The target was the bacterial UPF0102 protein GSUB_13070.

Target sequence: MSRERRSLGEWGERQAETYLRDKGWRILERNMRTPVGEIDLVAQAGRDLVFVEVKTRRSDAFGVPQEAVGLRKQRQILRAAQWYLLQRGKTGFQPRFDVVAITADGEIPRFEHIVDAFGA

Starting minibinder sequence: MTEEQREEIKALARELYPTVMEAAGGSSNRKLIDSYFVPLGSNLIIKLAEAKGLSDDEGREHMNELEDVFFAIYEADKAAAGITDEEEEAAQ

Co-folded model of the target and the binder:
Amino acid sequence: MSRERRSLGEWGERQAETYLRDKGWRILERNMRTPVGEIDLVAQAGRDLVFVEVKTRRSDAFGVPQEAVGLRKQRQILRAAQWYLLQRGKTGFQPRFDVVAITADGEIPRFEHIVDAFGA
Amino acid sequence: MTEEQREEIKALARELYPTVMEAAGGSSNRKLIDSYFVPLGSNLIIKLAEAKGLSDDEGREHMNELEDVFFAIYEADKAAAGITDEEEEAAQ
């Protein structure tokens, strides 16, 4: 991954975190790495434990849709979420899987928040 | 991954496959299959990583290989059974 893409991804994750905090969510983990997968953000929204995949792209023509999360990535996220639930003793929480898609228009982020984007 | 590690993962995938498919009732529903593969496959890799002292990055590499082999077996069985992508999608 080029330095520009890593930098854009890091910016996008910071923007997503701010966006979710502004909604009153509590960020529990950032860039969580496990032996079986990775999660961009783990957050608590009331009684929901939300695992968030952040997708960031540069501005392009308006109206270009964000790509769906493929099955391979969904499995990775599910694996890491299950690991988190067991390791943190949160097996009583209902997991939810969201996508926050960000288009960078200069320094201005445009958000598309896809609630409950995938699951079991 | 070394060739020995890859062969070990192939053996694990072959052992895991009938267990997952039996639990899923022989379904071609990918979400149902995933619901059994994810916890069972992850547990195998977590135990393997602990036993061998693998880093998280190494664990994920092994996990990715397990998934690749598991679903290669599934795709071969789907093809042998004559199940089309359309039939599989309809089962979701």
């Amino acid at each position: 991954m080029s330095r520009e893409r890593r930098s854009l991804g890091e910016w996008g994750e910071r923007q997503a975190e701010t966006y979710l905090r502004d909604k009153g969510w509590r960020i529990l983990e950032r860039n969580m790495r496990t032996p079986v997968g990775e999660i961009d953000l783990v957050a608590q929204a009331g009684r929901d434990l939300v695992f968030v995949e952040v997708k960031t792209r540069r501005s392009d023509a308006f109206g270009v849709p964000q790509e769906a999360v493929g099955l391979r990535k969904q499995r990775q996220i599910l694996r890491a979420a299950q690991w988190y639930l067991l390791q943190r003793g949160k097996t009583g929480f209902q997991p939810r899987f969201d996508v926050v898609a960000i288009t960078a228009d200069g320094e201005i982020p445009r958000f598309e928040h896809i609630v409950d984007a995938f699951g079991a | 991954m070394t060739e020995e590690q890859r062969e070990e993962i192939k053996a694990l995938a072959r052992e895991l496959y009938p267990t997952v498919m039996e639990a899923a009732g022989g379904s071609s529903n990918r979400k149902l299959i995933d619901s059994y593969f994810v916890p069972l496959g992850s547990n195998l890799i977590i135990k393997l990583a602990e036993a061998k002292g693998l880093s998280d990055d190494e664990g994920r590499e092994h996990m990715n290989e397990l998934e690749d082999v598991f679903f290669a077996i599934y795709e071969a069985d789907k093809a042998a059974a004559g199940i089309t992508d359309e039939e599989e999608e309809a089962a979701q």

All structures and outcomes described here were predicted by a model rather than measured, and real binding may differ.

The first variant carried M63L, in helix 3 of the binder, and ranked about level with the starting sequence. Leucine lay against target V36 and R79 as methionine had, suggesting that either aliphatic side chain could fill this space. Nearby changes included a new contact between binder P39 and target Q82, and the loss of one between binder I45 and target V36. The starting design remained the parent sequence.

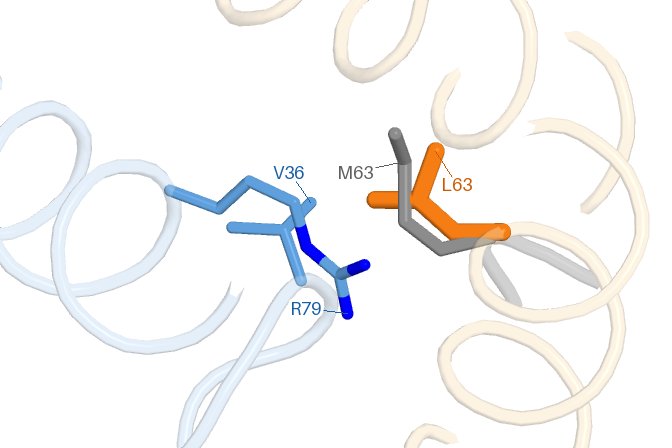
Binder replacement M63L beside target V36 and R79, with the old side chain in gray, the new one in orange and target residues in blue. Throughout, dashed lines are the polar contacts of just the one model drawn; the text follows the consensus of the predictions, so the two can differ.

With I46R, in helix 2, the binder scored far below the parent sequence. The isoleucine had rested on V36 in a loop of the target, whereas the arginine variant could not be placed with confidence. A long, charged side chain was probably a poor partner for this small hydrophobic surface, and isoleucine was retained.

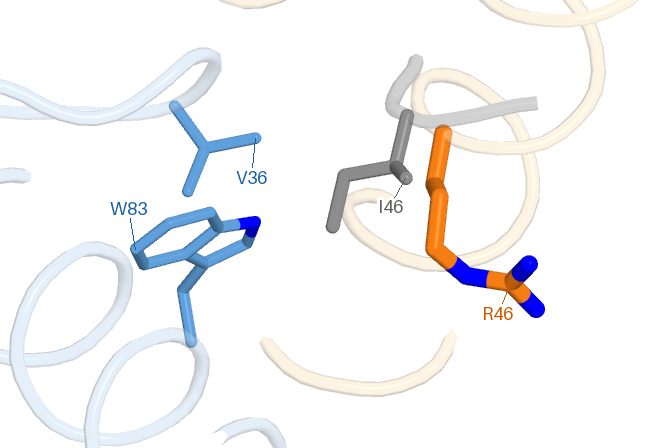
Binder replacement I46R, shown with target V36 and W83.

The helix 3 replacement R60Y ranked worse and was not kept. Although close to the like charge of target R33, the arginine had formed a salt bridge with target E38, hydrogen-bonded to the backbone of target T34 and P35, and lain along V36 to E38 of the same chain. No reliable pose emerged with tyrosine, which presumably lacked the charge and flexibility to follow this stretch.

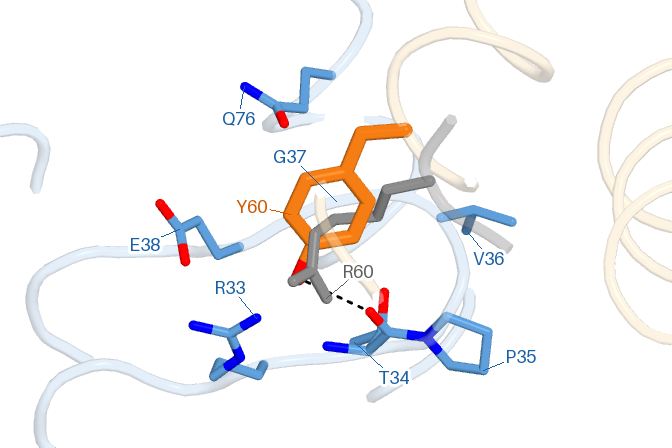
Binder replacement R60Y, shown with target residues R33 to E38 and Q76.

M63F made the design far less likely to bind, by the model, and was discarded. The methionine had fitted against target V36 and R79, but with phenylalanine the arrangement of the complex became uncertain. Since leucine had been tolerated, the likely difficulty was the bulk and rigidity of the ring.

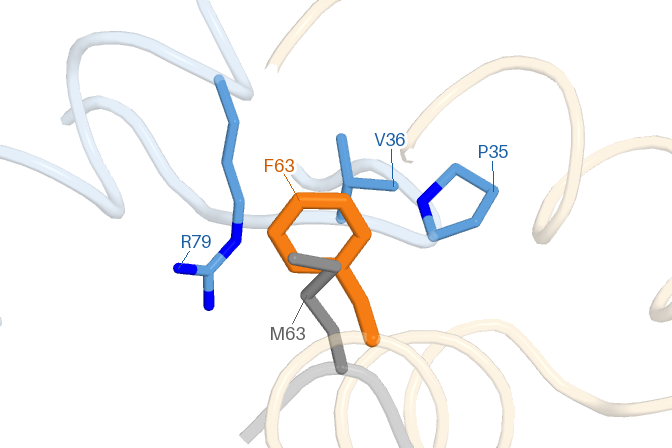
Binder replacement M63F beside target P35, V36 and R79.

The variant bearing E67L, in helix 3, ranked far worse than the parent sequence. Glutamate had lain against target R75 and formed salt bridges with both it and target R79. Leucine could offer no compensating charge to these arginines, which may explain why no dependable complex was predicted. The replacement was dropped.

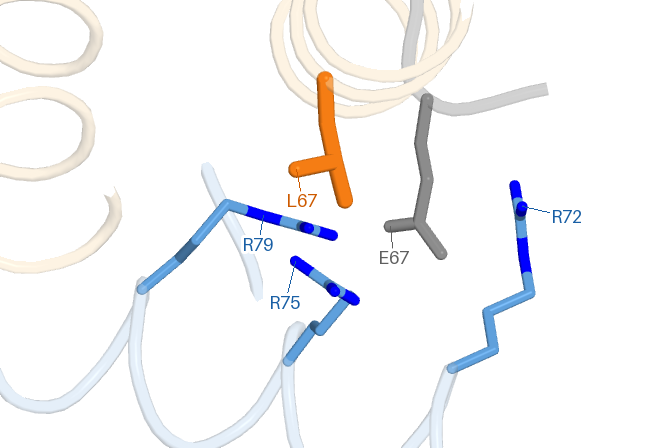
Binder replacement E67L among target R72, R75 and R79.

With G59A, also in helix 3, the modelled interface improved. Glycine had only grazed target P35, whereas the methyl group of alanine packed against the proline. Filling this small gap, perhaps helped by the greater helix propensity of alanine, appeared to outweigh a lost contact between binder I45 and target V36. This variant became the parent sequence.

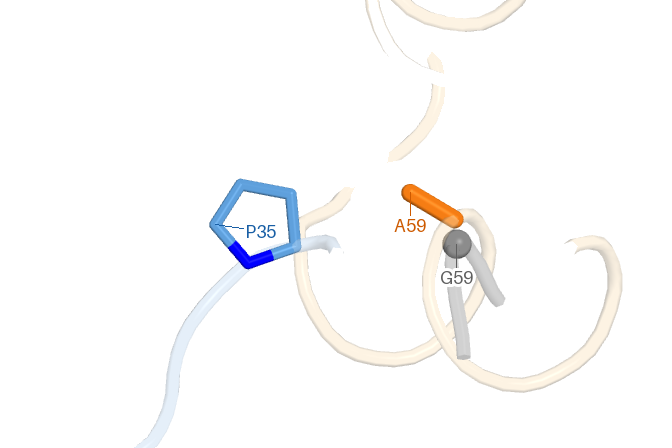
Binder replacement G59A next to target P35.

On this background, E67K scored far below the parent sequence and was rejected. The glutamate salt bridges to target R75 and R79 gave way to a complex that the model could not settle. Lysine brought a positive charge to a site facing arginines, so repulsion may have compounded the loss of the acid.

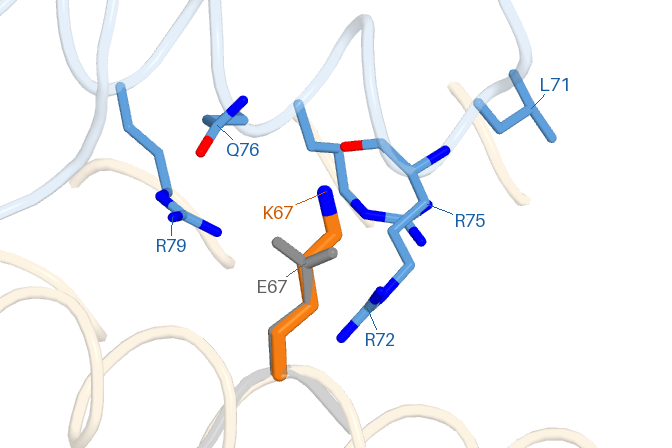
Binder replacement E67K, shown with target L71, R72, R75, Q76 and R79.

E67Y left the binder far less likely to bind, by the model, and glutamate was again retained. No trustworthy pose was found for the variant. Tyrosine can stack against arginine and form hydrogen bonds, but these abilities apparently did not substitute for a carboxylate paired with target R75 and R79.

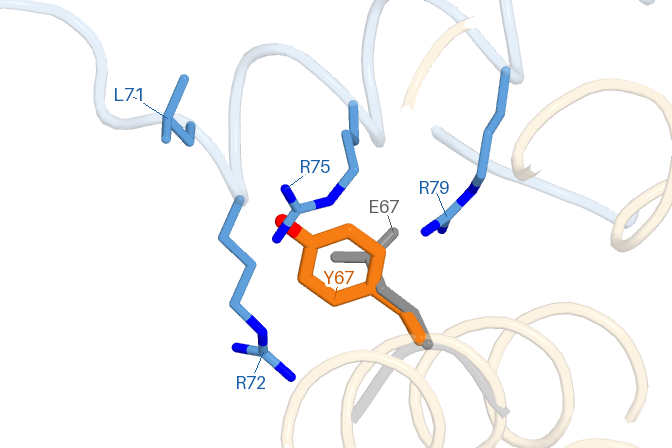
Binder replacement E67Y, shown with target L71, R72, R75 and R79.

When D34A was introduced in helix 2, the modelled interface deteriorated sharply. Aspartate had contacted target R75 and formed a salt bridge with it, and the alanine variant had no well-defined position on the target. This suggested that the basic surface favored an acidic partner from helix 2 as well as helix 3, although lost packing could also have contributed. The parent sequence was unchanged.

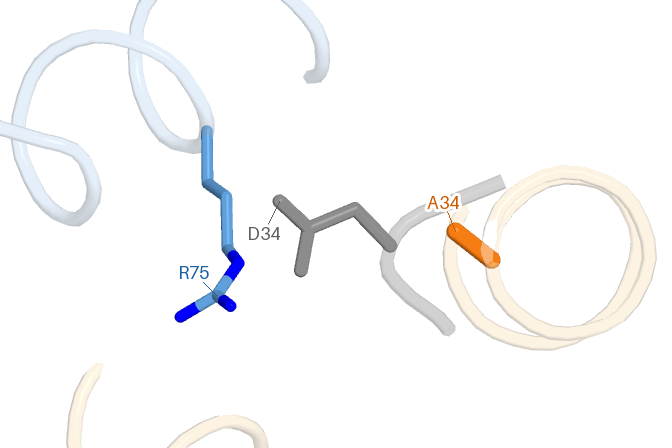
Binder replacement D34A next to target R75.

The F71Y variant, altered in helix 3, scored about the same as the parent sequence and was not adopted. Either ring lay against target R75, and binder V38 gained a contact with that arginine in the variant. The added hydroxyl seemed to be accommodated without supplying a useful interaction.

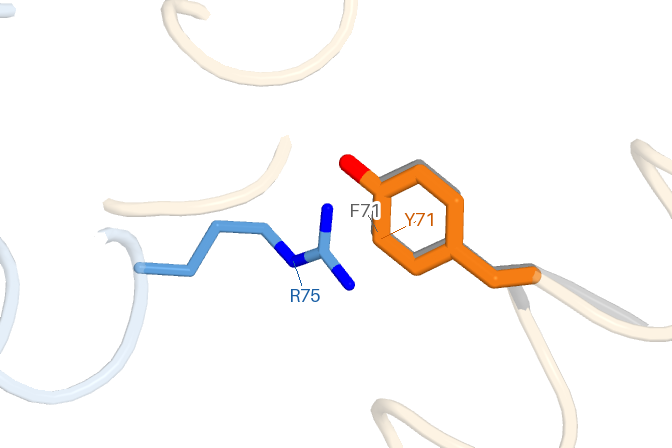
Binder replacement F71Y beside target R75.

At the same position, F71W ranked far worse. Whereas phenylalanine had rested on target R75, tryptophan yielded no credible binding geometry. Given the tolerance for tyrosine, the larger fused ring was probably the wrong size or shape for the site, and phenylalanine stayed.

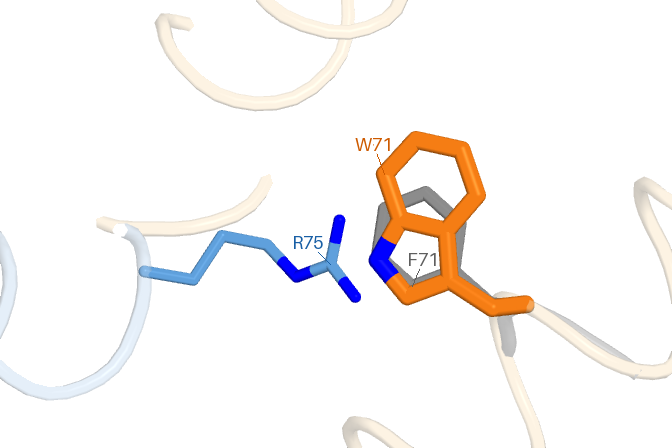
Binder replacement F71W beside target R75.

V38I, in helix 2, made the design more likely to bind, by the model. In the current parent sequence, valine packed only against target R79, while isoleucine reached target L78 as well. The extra carbon plausibly extended the hydrophobic contact with the target helix while preserving a branched shape. V38I joined G59A in the parent sequence.

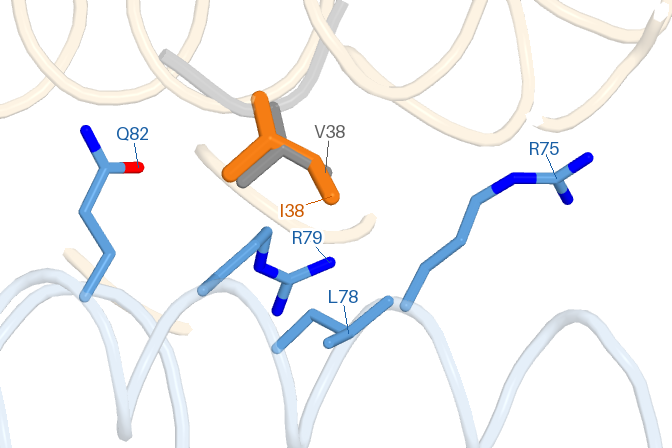
Binder replacement V38I, shown with target R75, L78, R79 and Q82.

One turn further along helix 2, S42R scored far below the new parent sequence and was set aside. The small serine had sat against target V36, and the model could not confidently position the arginine variant. Crowding was a plausible cause, as was additional positive charge near an arginine-rich surface, but this variant could not distinguish between them.

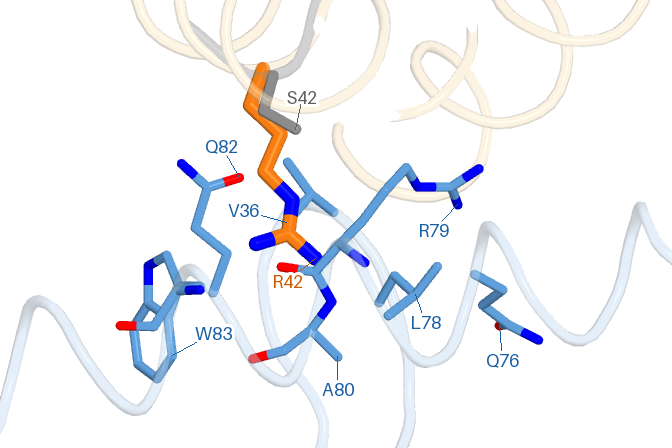
Binder replacement S42R among target residues including V36, L78, R79, Q82 and W83.

E67L was then made in the presence of G59A and V38I, and the modelled interface deteriorated severely. Here the glutamate had packed against target R75 while forming a salt bridge with target R79. Leucine once more gave no reliable complex and was not kept, so the added packing elsewhere had apparently not made the acid dispensable.

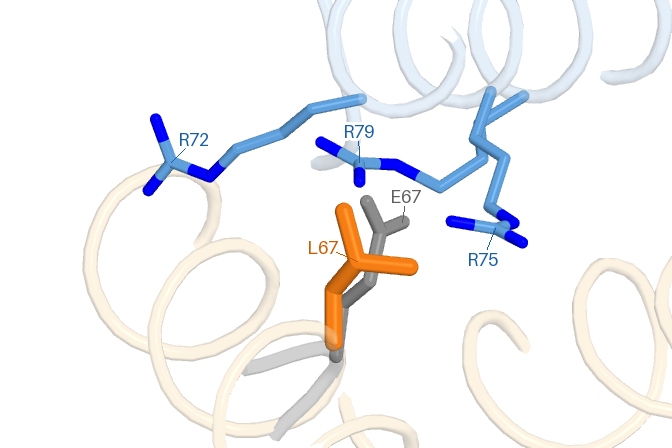
Binder replacement E67L, shown with target R72, R75 and R79.

The E67D variant ranked better than the parent sequence. Aspartate preserved the packing on target R75 and the salt bridge to target R79, and it also recovered the salt bridge to R75 seen in earlier designs. The shorter side chain may have held the negative charge in a better position between these arginines. Elsewhere, binder R60 exchanged its packing on target P35 and V36 for packing on target R33, and binder D56 lost contact with target T34. E67D was carried forward.

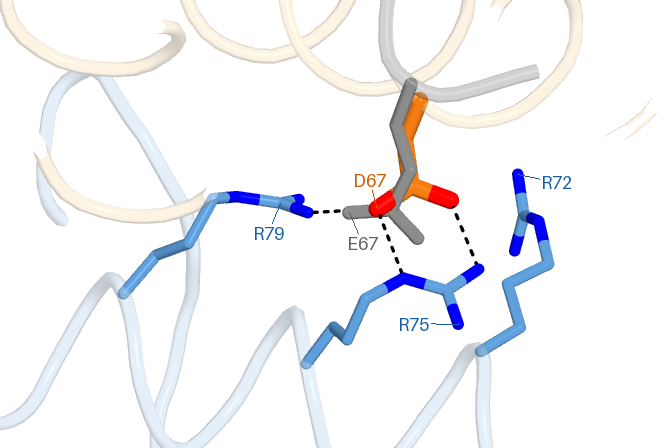
Binder replacement E67D among target R72, R75 and R79.

With N64S, in helix 3, the design was about as likely to bind as the updated parent sequence, by the model. Asparagine had hydrogen-bonded to target R79, whereas serine bonded to target R72, in what seemed an even exchange. New contacts of binder F37 with target R75 and binder R60 with target P35 brought no evident advantage, and asparagine was retained.

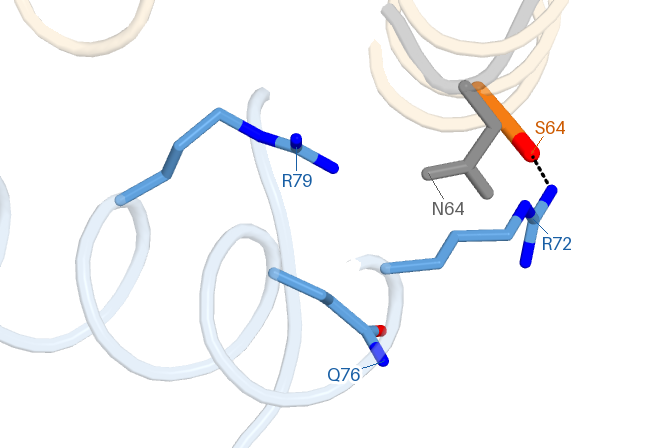
Binder replacement N64S beside target R72, Q76 and R79.

D68L, in the same helix, ranked level with the parent sequence and was not adopted. The salt bridge from aspartate to target R72 was replaced by leucine packing against that residue. Binder N64 also gained a hydrogen bond to target R72 involving the backbone, and binder F37 met target R75. These contacts may have offset the lost charge, in contrast to the effect of leucine at binder position 67.

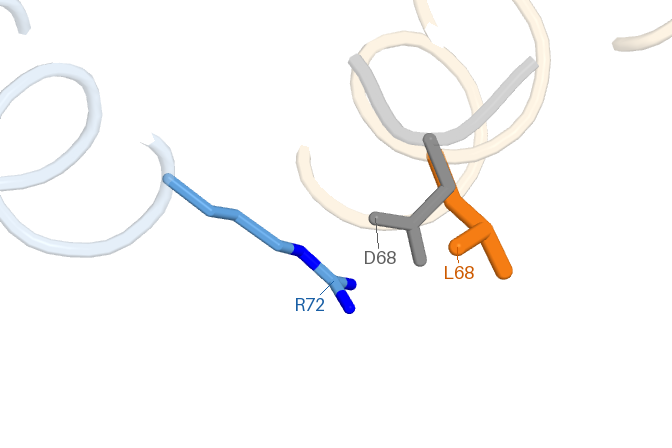
Binder replacement D68L next to target R72.

The helix 2 replacement I46T scored on a par with the parent sequence, which was retained. Threonine made only marginal contact with target V36, against which isoleucine had packed, and binder R30 lost its contact with target L71. The contacts did not explain why these losses were tolerated. The result did suggest that I46R had suffered more from the size or charge of arginine than from the absence of isoleucine.

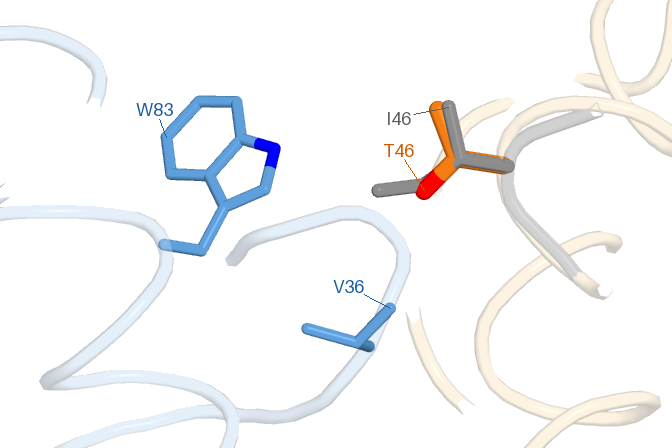
Binder replacement I46T, shown with target V36 and W83.

The best design overall combined G59A, V38I and E67D. It ranked far better than the starting sequence, and its interface was predicted with confidence.

Final minibinder sequence: MTEEQREEIKALARELYPTVMEAAGGSSNRKLIDSYFIPLGSNLIIKLAEAKGLSDDEAREHMNELDDVFFAIYEADKAAAGITDEEEEAAQ

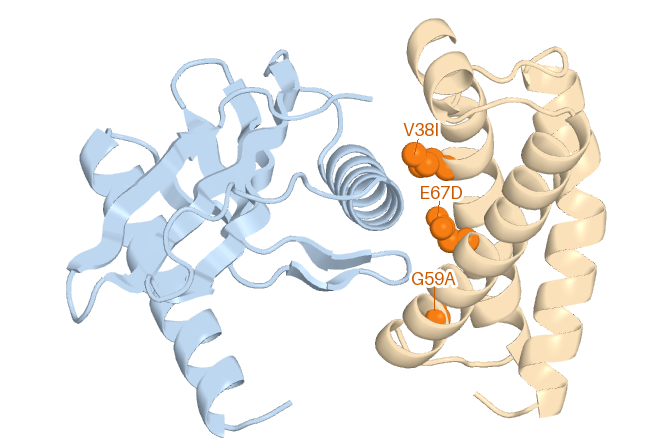
The whole final complex, with the target in pale blue, the binder in pale orange and the side chains that differ from the start as orange spheres.

Taken together, the predictions favored a binder that presented acidic side chains to the helical arginines of the target. Binder position 67, facing target R75 and R79, was the clearest case: aspartate ranked above glutamate, while leucine, lysine and tyrosine ranked far below it. Aspartate was also strongly preferred to alanine at binder position 34, although in the final model it packed on target R75 without a salt bridge. Binder positions 64 and 68 were more permissive, accepting serine and leucine, respectively. Along the target segment from R33 to G37, arginine was preferred to tyrosine at binder position 60, where it kept its hydrogen bonds to the target backbone.

For packing, the predictions favored modest additions, namely alanine at binder position 59 against target P35 and isoleucine at binder position 38 against target L78 and R79. Methionine or leucine suited binder position 63, beside target V36 and R79, and phenylalanine or tyrosine suited binder position 71, against target R75. The binder changes to avoid, by the model, were removal of the acid at 34 or 67, tyrosine at 60, phenylalanine at 63, tryptophan at 71, and arginine at 42 or 46, where smaller, uncharged side chains were favored opposite target V36.